# Fitting a helical minibinder to a tetratricopeptide repeat protein

The site on this bdelloid rotifer tetratricopeptide repeat protein mixes greasy side chains with amides and charges. A binder has to cover exposed leucine and methionine without stranding their polar neighbours, which need either water or a hydrogen-bonding partner. The structures and binding effects described here all came from computation, with no laboratory measurements behind them.

Target sequence: MEQYRHALAIELKAPYPNQQKIATRYMNMGDLLRQLGRFDEARKSVKTALKIELDILPPTHPDLAKTHGHLFDICHSMSDYPTALEHAKESFRIAQKSHAANHFRIATAHNNVAAALDKLERHKEALKEAEKAVEIGRHTYPLGHPEMRVLENSLNALRWKISQLVDNG

Starting binder, 80 residues: SNAEIKEELEEEYDDVMEQFKKLQRKKKEEMEDEEEDEDEDDDDDDENSENKEKKKEFDEAVNYYAKKALKLMEELEELQ

In silico complex, binder last:
Amino acid sequence: MEQYRHALAIELKAPYPNQQKIATRYMNMGDLLRQLGRFDEARKSVKTALKIELDILPPTHPDLAKTHGHLFDICHSMSDYPTALEHAKESFRIAQKSHAANHFRIATAHNNVAAALDKLERHKEALKEAEKAVEIGRHTYPLGHPEMRVLENSLNALRWKISQLVDNG
Amino acid sequence: SNAEIKEELEEEYDDVMEQFKKLQRKKKEEMEDEEEDEDEDDDDDDENSENKEKKKEFDEAVNYYAKKALKLMEELEELQ
């Protein structure tokens, strides 16, 4: 009776709700551990979530791009910028296959690539990626969206840093 | 019963986790500009001091909920 209506509503969702719930908890643990500075444990938790997701999601599923975004955040917090760059690029690759060209995840992926490149002192490459993020964001976000402000501020900070490097050097 | 305790802890964990994510989003929305400027020597002392205090307040609030959520998760694992 009401159980059948609830079962039908669940059937319109993902086919593996328990494994998705477990993966979400590992993702949440990763965020908590990263916030507390426990980066190695955070990375292990999110990698566990990724492993579960790969077992139940198609390889182009947008959740995989999101999970690589979390691994980017953790590796970037660890100052492991080469590995952070790899995760940002993987997030971008998956987002391109999962979404239209002007999707917010593609903009986020470009901005993450820019952040990693900047830390690797590849500032001109970082500027190009930040410009792409802003361009895509302008086609994706409505006026005044907070995420658009994030993208523009990242670009402006990069422009400022590059101008300071030229002036000082 | 342990099952009832576990369910109550899971509900509390979900509530705490929601608060943690809400504060993280609010911090990101209000502080993202200044986080990218923190790695630079900036002469905006008055504005910089105000943003540092605001960032500290967000960090303290986010860390409180993060520690609480992690403790609840550890308690849930002990009931497994």
């Amino acid at each position: 009776m009401e159980q059948y209506r609830h079962a039908l509503a669940i059937e319109l969702k993902a086919p593996y709700p328990n494994q998705q719930k477990i993966a979400t908890r590992y993702m949440n643990m990763g965020d908590l551990l990263r916030q507390l500075g426990r980066f190695d444990e955070a990375r292990k938790s999110v990698k566990t979530a990724l492993k579960i997701e790969l077992d139940i999601l198609p390889p182009t599923h947008p959740d995989l791009a999101k999970t690589h975004g979390h691994l980017f955040d953790i590796c970037h917090s660890m100052s492991d910028y080469p590995t952070a760059l790899e995760h940002a690029k993987e997030s971008f690759r998956i987002a391109q296959k999962s979404h239209a060209a002007n999707h917010f995840r593609i903009a986020t992926a470009h901005n993450n690539v820019a952040a990693a490149l900047d830390k690797l002192e590849r500032h001109k490459e970082a500027l190009k990626e930040a410009e792409k993020a802003v361009e895509i964001g302008r086609h994706t976000y409505p006026l005044g969206h907070p995420e658009m402000r994030v993208l523009e501020n990242s670009l402006n900070a990069l422009r400022w840093k590059i101008s300071q490097l030229v002036d000082n050097g | 019963s342990n099952a009832e305790i576990k369910e109550e802890l899971e509900e509390e964990y979900d509530d705490v986790m929601e608060q943690f994510k809400k504060l993280q989003r609010k911090k990101k929305e209000e502080m993202e500009d200044e986080e990218e400027d923190e790695d630079e020597d900036d002469d905006d002392d008055d504005e910089n001091s105000e943003n540092k205090e605001k960032k500290k307040e967000f960090d303290e609030a986010v860390n409180y909920y993060a520690k609480k959520a992690l403790k609840l998760m550890e308690e849930l694992e002990e009931l497994q």

In the starting model, the binder's first helix lay across target R25, N28, D31, L32 and Q35 and reached a second patch around P146. Its second helix covered target M29, L32, L33, Q35 and L36. Every mutation below was in the binder, and each variant was built on and compared with the parent, meaning the best design up to that point.

## The first helix and target N28

E40K reversed the charge of a residue that had no steady contact with the target. Predicted binding was essentially unchanged, and the parent stayed. K40 found no partner either, while a new hydrogen bond from binder Y13 to target N28 brought no evident benefit.

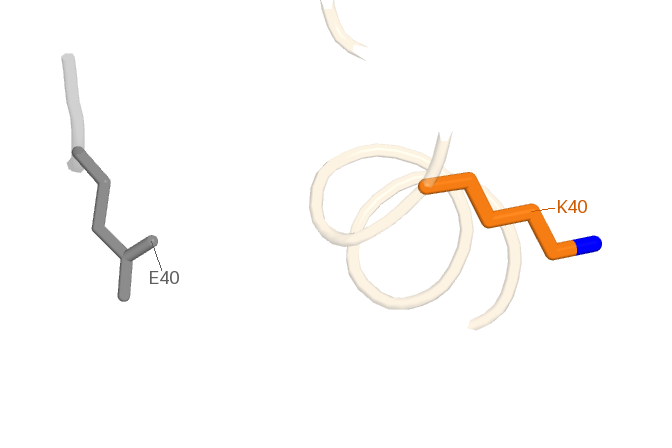
Close-up of E40K, with no target residue near enough to draw; throughout the close-ups, old side chains are gray, new ones orange and target residues blue. These views use one predicted model apiece and draw its polar contacts as dashes; only those that persist from model to model count as bonds in the text.

M17Q/K21D/E40Y changed the same position along with M17, which rested on target N28 and L32, and K21, which hydrogen-bonded to N28. The predicted effect was strongly negative. The variant could not be placed reliably on the target. Losing a greasy contact and putting an acid near target D31 were both plausible causes.

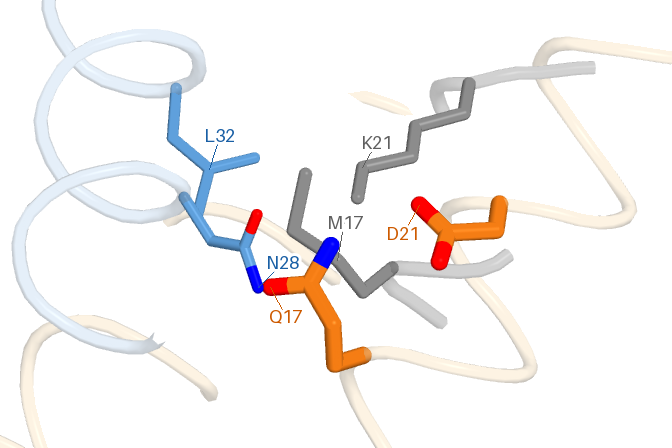
M17Q and K21D beside target N28 and L32.

M17Q was then made alone, replacing the methionine over target N28 and L32 with an amide of similar length. Predicted binding was reduced. Q17 still touched N28 and hydrogen-bonded to its backbone, but it left L32. The binder shifted, bringing Y13 against target R25 and M29 while V62, N63 and K67 lost their contacts with target Q35 and L36. Position 17 probably needed nonpolar surface against the leucine. The milder loss also suggested that K21D, E40Y or both had added to the previous variant's damage.

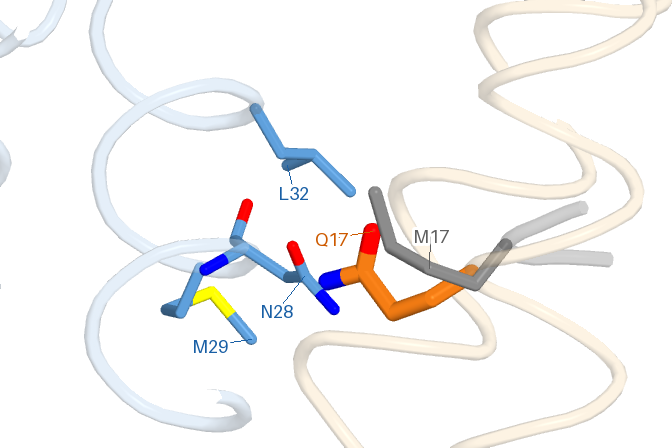
M17Q with target N28, M29 and L32.

## Around target L32 and L36

K21E/D39E/K67Q altered the lysine bonded to target N28, an aspartate with no steady partner, and the lysine lying against target L36. Predicted binding was greatly reduced, with no dependable bound structure. As with K21D, an acid at position 21 could not donate a hydrogen bond and may have been repelled by target D31, although neither acid was tested alone.

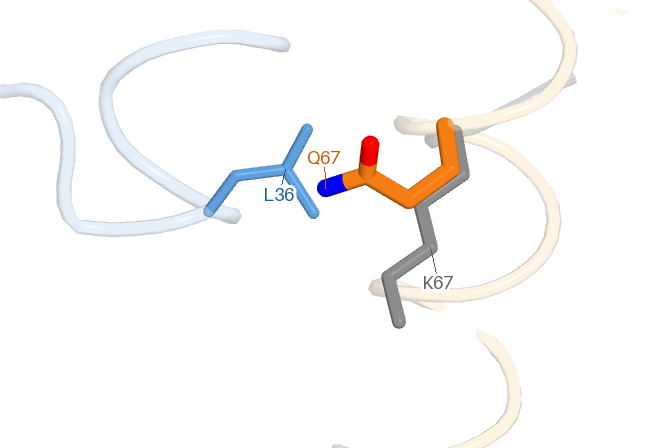
K67Q next to target L36.

E34I/D39L/K67R made two acids hydrophobic, neither in steady contact with the target, and exchanged the lysine on target L36 for arginine. Predicted binding improved, and this variant became the parent. R67 kept the L36 contact, while I34 and L39 made no lasting ones. The bond from binder Y13 to target N28 appeared again, but it had accompanied E40K without benefit, so the contacts did not explain the gain.

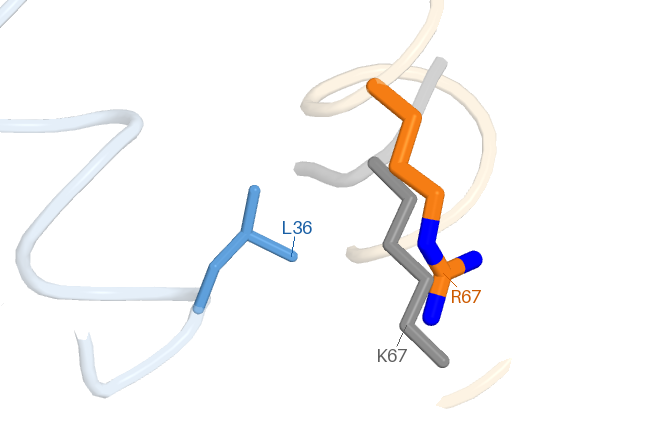
K67R against target L36.

F20I/M73S/Q80V came next. In the parent, F20 covered target D31, L32 and Q35, M73 lay on target R25, N28 and M29, and Q80 had no steady partner. The predicted effect was large and negative, and no trustworthy complex emerged. Shrinking both F20 and M73 probably removed too much packing, though their shares could not be separated.

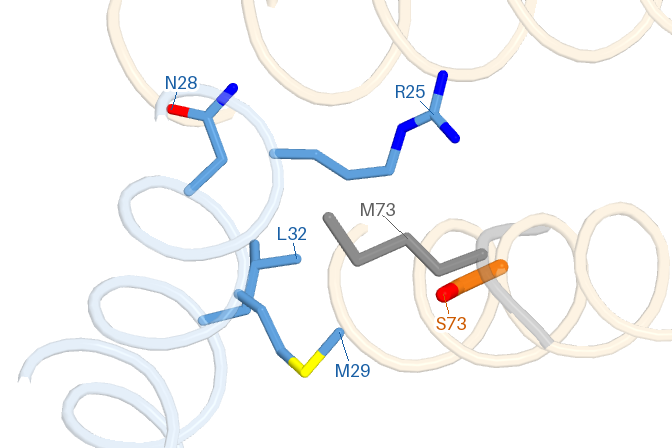
M73S with target R25, N28, M29 and L32.

Y13H/M17A/F20W reworked one face of the first helix, where Y13 bonded to target N28, M17 touched N28 and L32, and F20 spanned D31, L32 and Q35. Predicted binding fell sharply, leaving the binder's position uncertain. Alanine may have opened a gap over L32, and tryptophan may have been too broad for the phenylalanine's space.

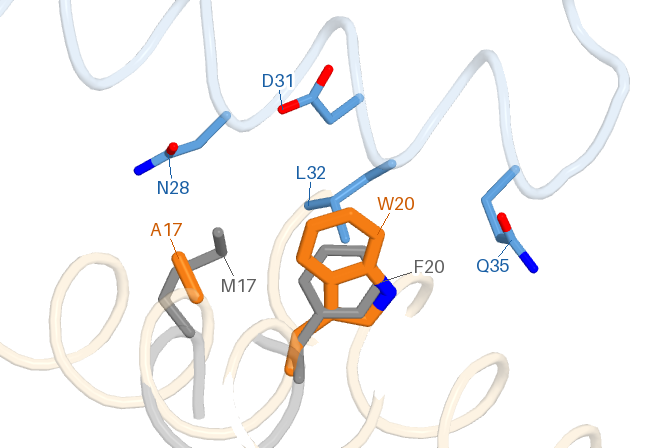
F20W and M17A with target N28, D31, L32 and Q35.

Y13F/E32H/A69F removed the hydroxyl bonded to target N28, replaced a glutamate that touched target P146 and formed a salt bridge with R149, and enlarged the alanine on target L32. Here the predicted effect was heavily negative, with no credible binding arrangement. A ring in the alanine's close-fitting position could have pushed the helix away, but the other mutations may also have contributed.

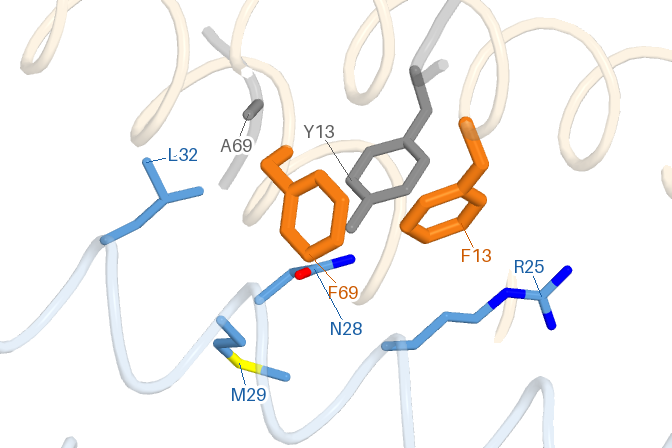
A69F and Y13F near target R25, N28, M29 and L32.

Q24L/D33L/A66M added hydrophobic surface. Binder Q24 had hydrogen-bonded to target Q35, D33 had formed a salt bridge with target R149, and A66 had sat against target L36. Predicted binding was reduced. The binder settled in a different position, with L24 on target L32 and L36, M66 on target R38, and its own L33 without a steady partner. Lost polar anchors or extra bulk at position 66 may have displaced it.

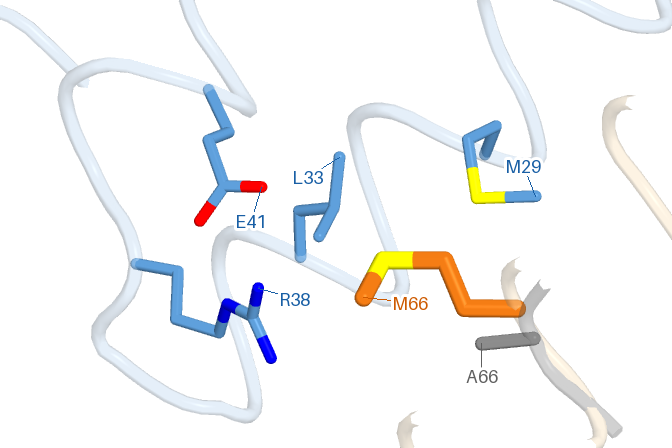
A66M with target M29, L33, R38 and E41, the old binder overlaid on the new pose.

L70F changed only the leucine nestled against target L32 and L33. This cut predicted binding drastically, and the complex could no longer be modelled with confidence. Both side chains are hydrophobic, so shape was the likely problem: a rigid, flat ring probably could not fit where the branched leucine had.

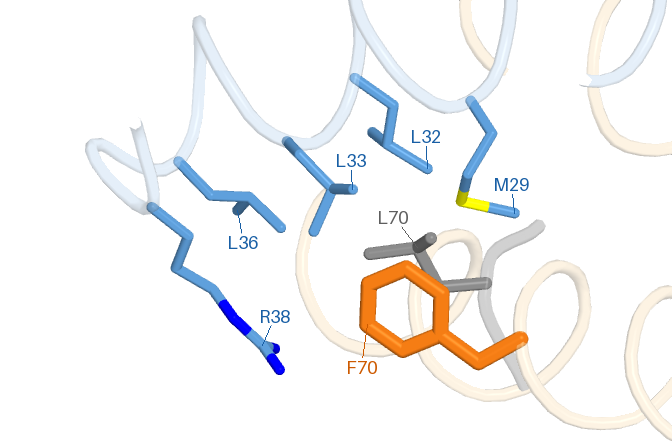
L70F among target M29, L32, L33, L36 and R38.

## The patch around target P146 and R149

Y13H/F20V/E32N touched both patches, replacing the tyrosine bonded to target N28, the phenylalanine over target D31, L32 and Q35, and the glutamate on target P146 and R149. The predicted effect was severely negative, and no reliable placement was found. Valine probably covered too little of the phenylalanine's footprint, consistent with the F20I variant, but neither mutation was isolated.

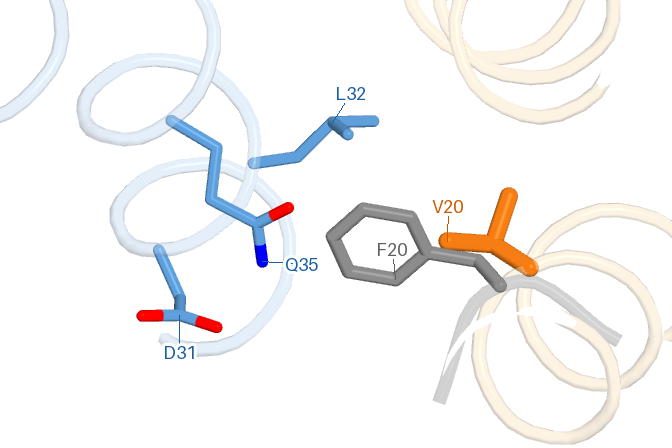
F20V facing target D31, L32 and Q35.

E32R, on its own, reversed the charge of the glutamate that touched target P146 and paired with R149. Predicted binding stayed about level, so the parent was retained. Binder R32 lay against target V150 instead. The salt bridge was apparently dispensable, or the new packing made up for it.

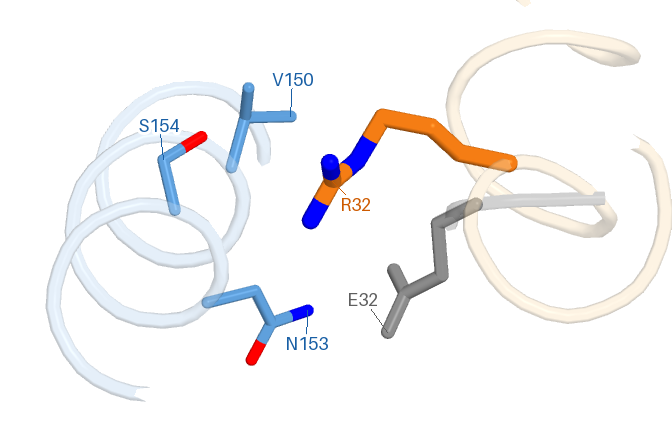
E32R with target V150, N153 and S154, the old binder overlaid on the new pose.

E32I put a branched hydrocarbon in place of that same glutamate beside target P146 and R149. The predicted effect was positive, making this the new parent. Binder I32 packed against both P146 and V150. Since the acid and the base had performed alike, the position seemed to reward nonpolar contact with the proline and valine more than either charge.

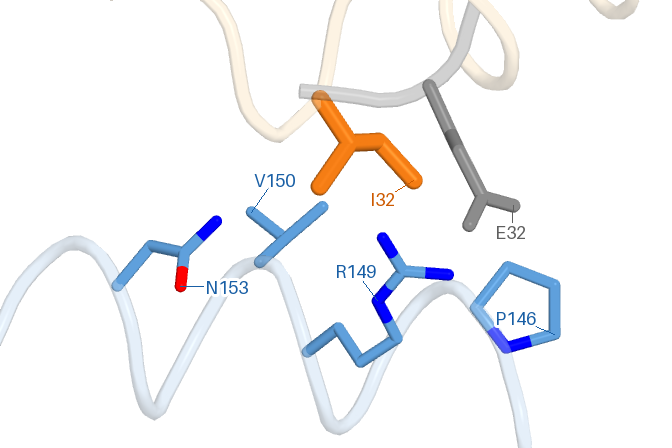
E32I with target P146, R149, V150 and N153.

## The polar rim at target D31 and Q35

K21Y/D33Q/N63S changed the lysine bonded to target N28, the aspartate paired with target R149, and the asparagine that bonded to target Q35 and touched L36. Predicted binding was improved, and all three were carried forward. Y21 packed on and hydrogen-bonded to both N28 and D31, Q33 hydrogen-bonded to R149, and S63 kept the bond to Q35. Binder D59 and A66 also gained contact with target Q35, and M73 with target L32. Tyrosine's ring and donor hydroxyl plausibly suited a spot where acids had fared poorly, but the credit belonged to the set.

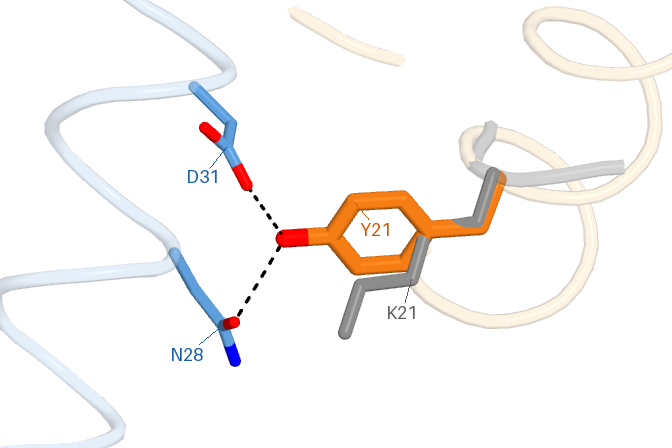
K21Y beside target N28 and D31.

F20Y/Q24N/M73F modified the ring over target D31, L32 and Q35, a glutamine that now only grazed target R34 and Q35, and the methionine on target M29 and L32. The predicted effect was negative. Y20 hydrogen-bonded to D31 but left Q35, and N24 made only glancing contact. F73 gave up L32 and lay on target R25, Y26 and M29, with binder L70 also reaching M29. Binder Y21 lost D31, and D59 lost its bond to Q35. The new hydroxyl may have competed with Y21, or the ring at 73 may have nudged the helices.

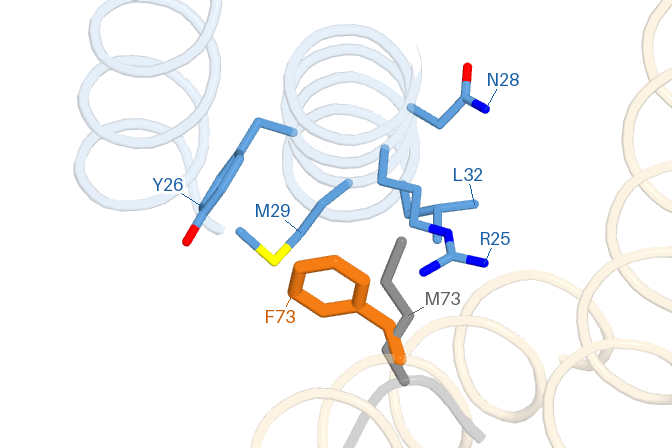
M73F with target R25, Y26, N28, M29 and L32.

Q24K/E35Q/V62A changed the glutamine skimming target R34 and Q35, a glutamate with no steady partner, and the valine on target Q35. Predicted binding was effectively unchanged, and the parent stood. K24 hydrogen-bonded to target Q35 but brought its positive charge near R34. The binder's own Q35 touched target N153, A62 still met target Q35, and D59 lost its bond there. Small gains and losses probably cancelled.

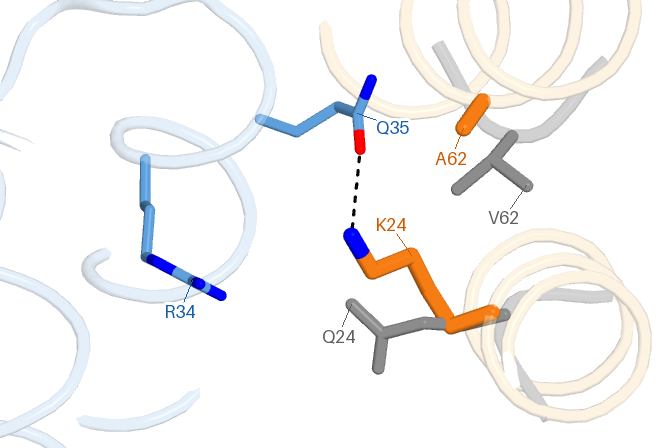
Q24K and V62A near target R34 and Q35.

## What the interface favors

The best design combined E34I/D39L/K67R, E32I and K21Y/D33Q/N63S. Its predicted binding was greatly improved over the start, and its interface was modelled with confidence.

Final binder: SNAEIKEELEEEYDDVMEQFYKLQRKKKEEMIQIEEDELEDDDDDDENSENKEKKKEFDEAVSYYARKALKLMEELEELQ

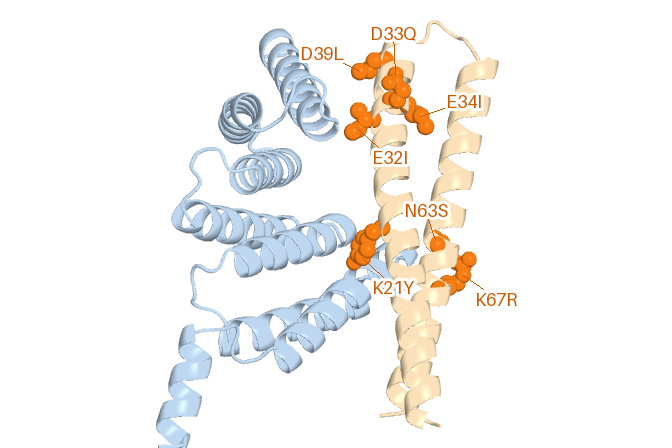
The whole final complex, with the target pale blue, the binder pale orange and side chains that differ from the start as orange spheres.

The predictions favored a closely fitted nonpolar cover over target L32 and its neighbours, supplied by binder M17, F20, A66, A69, L70 and M73. Single mutations supported methionine over glutamine at 17 and leucine over phenylalanine at 70. Combined variants suggested keeping phenylalanine at 20, methionine at 73 and small residues at 66 and 69.

Around that core, the best model placed hydrogen-bonding side chains: binder Y13 and Y21 at target N28, Y21 also at D31, and binder D59 and S63 at target Q35, with the long R67 lying on target L36. At the second patch, the predictions favored isoleucine at binder position 32 against target P146 and V150. Binder Q33 and E36 engaged target R149 there, and binder K28 paired with target E147.

On the same computed evidence, the changes to avoid were polar or much smaller side chains in the core, larger rings in its tight spaces and, more tentatively, an acid at binder position 21.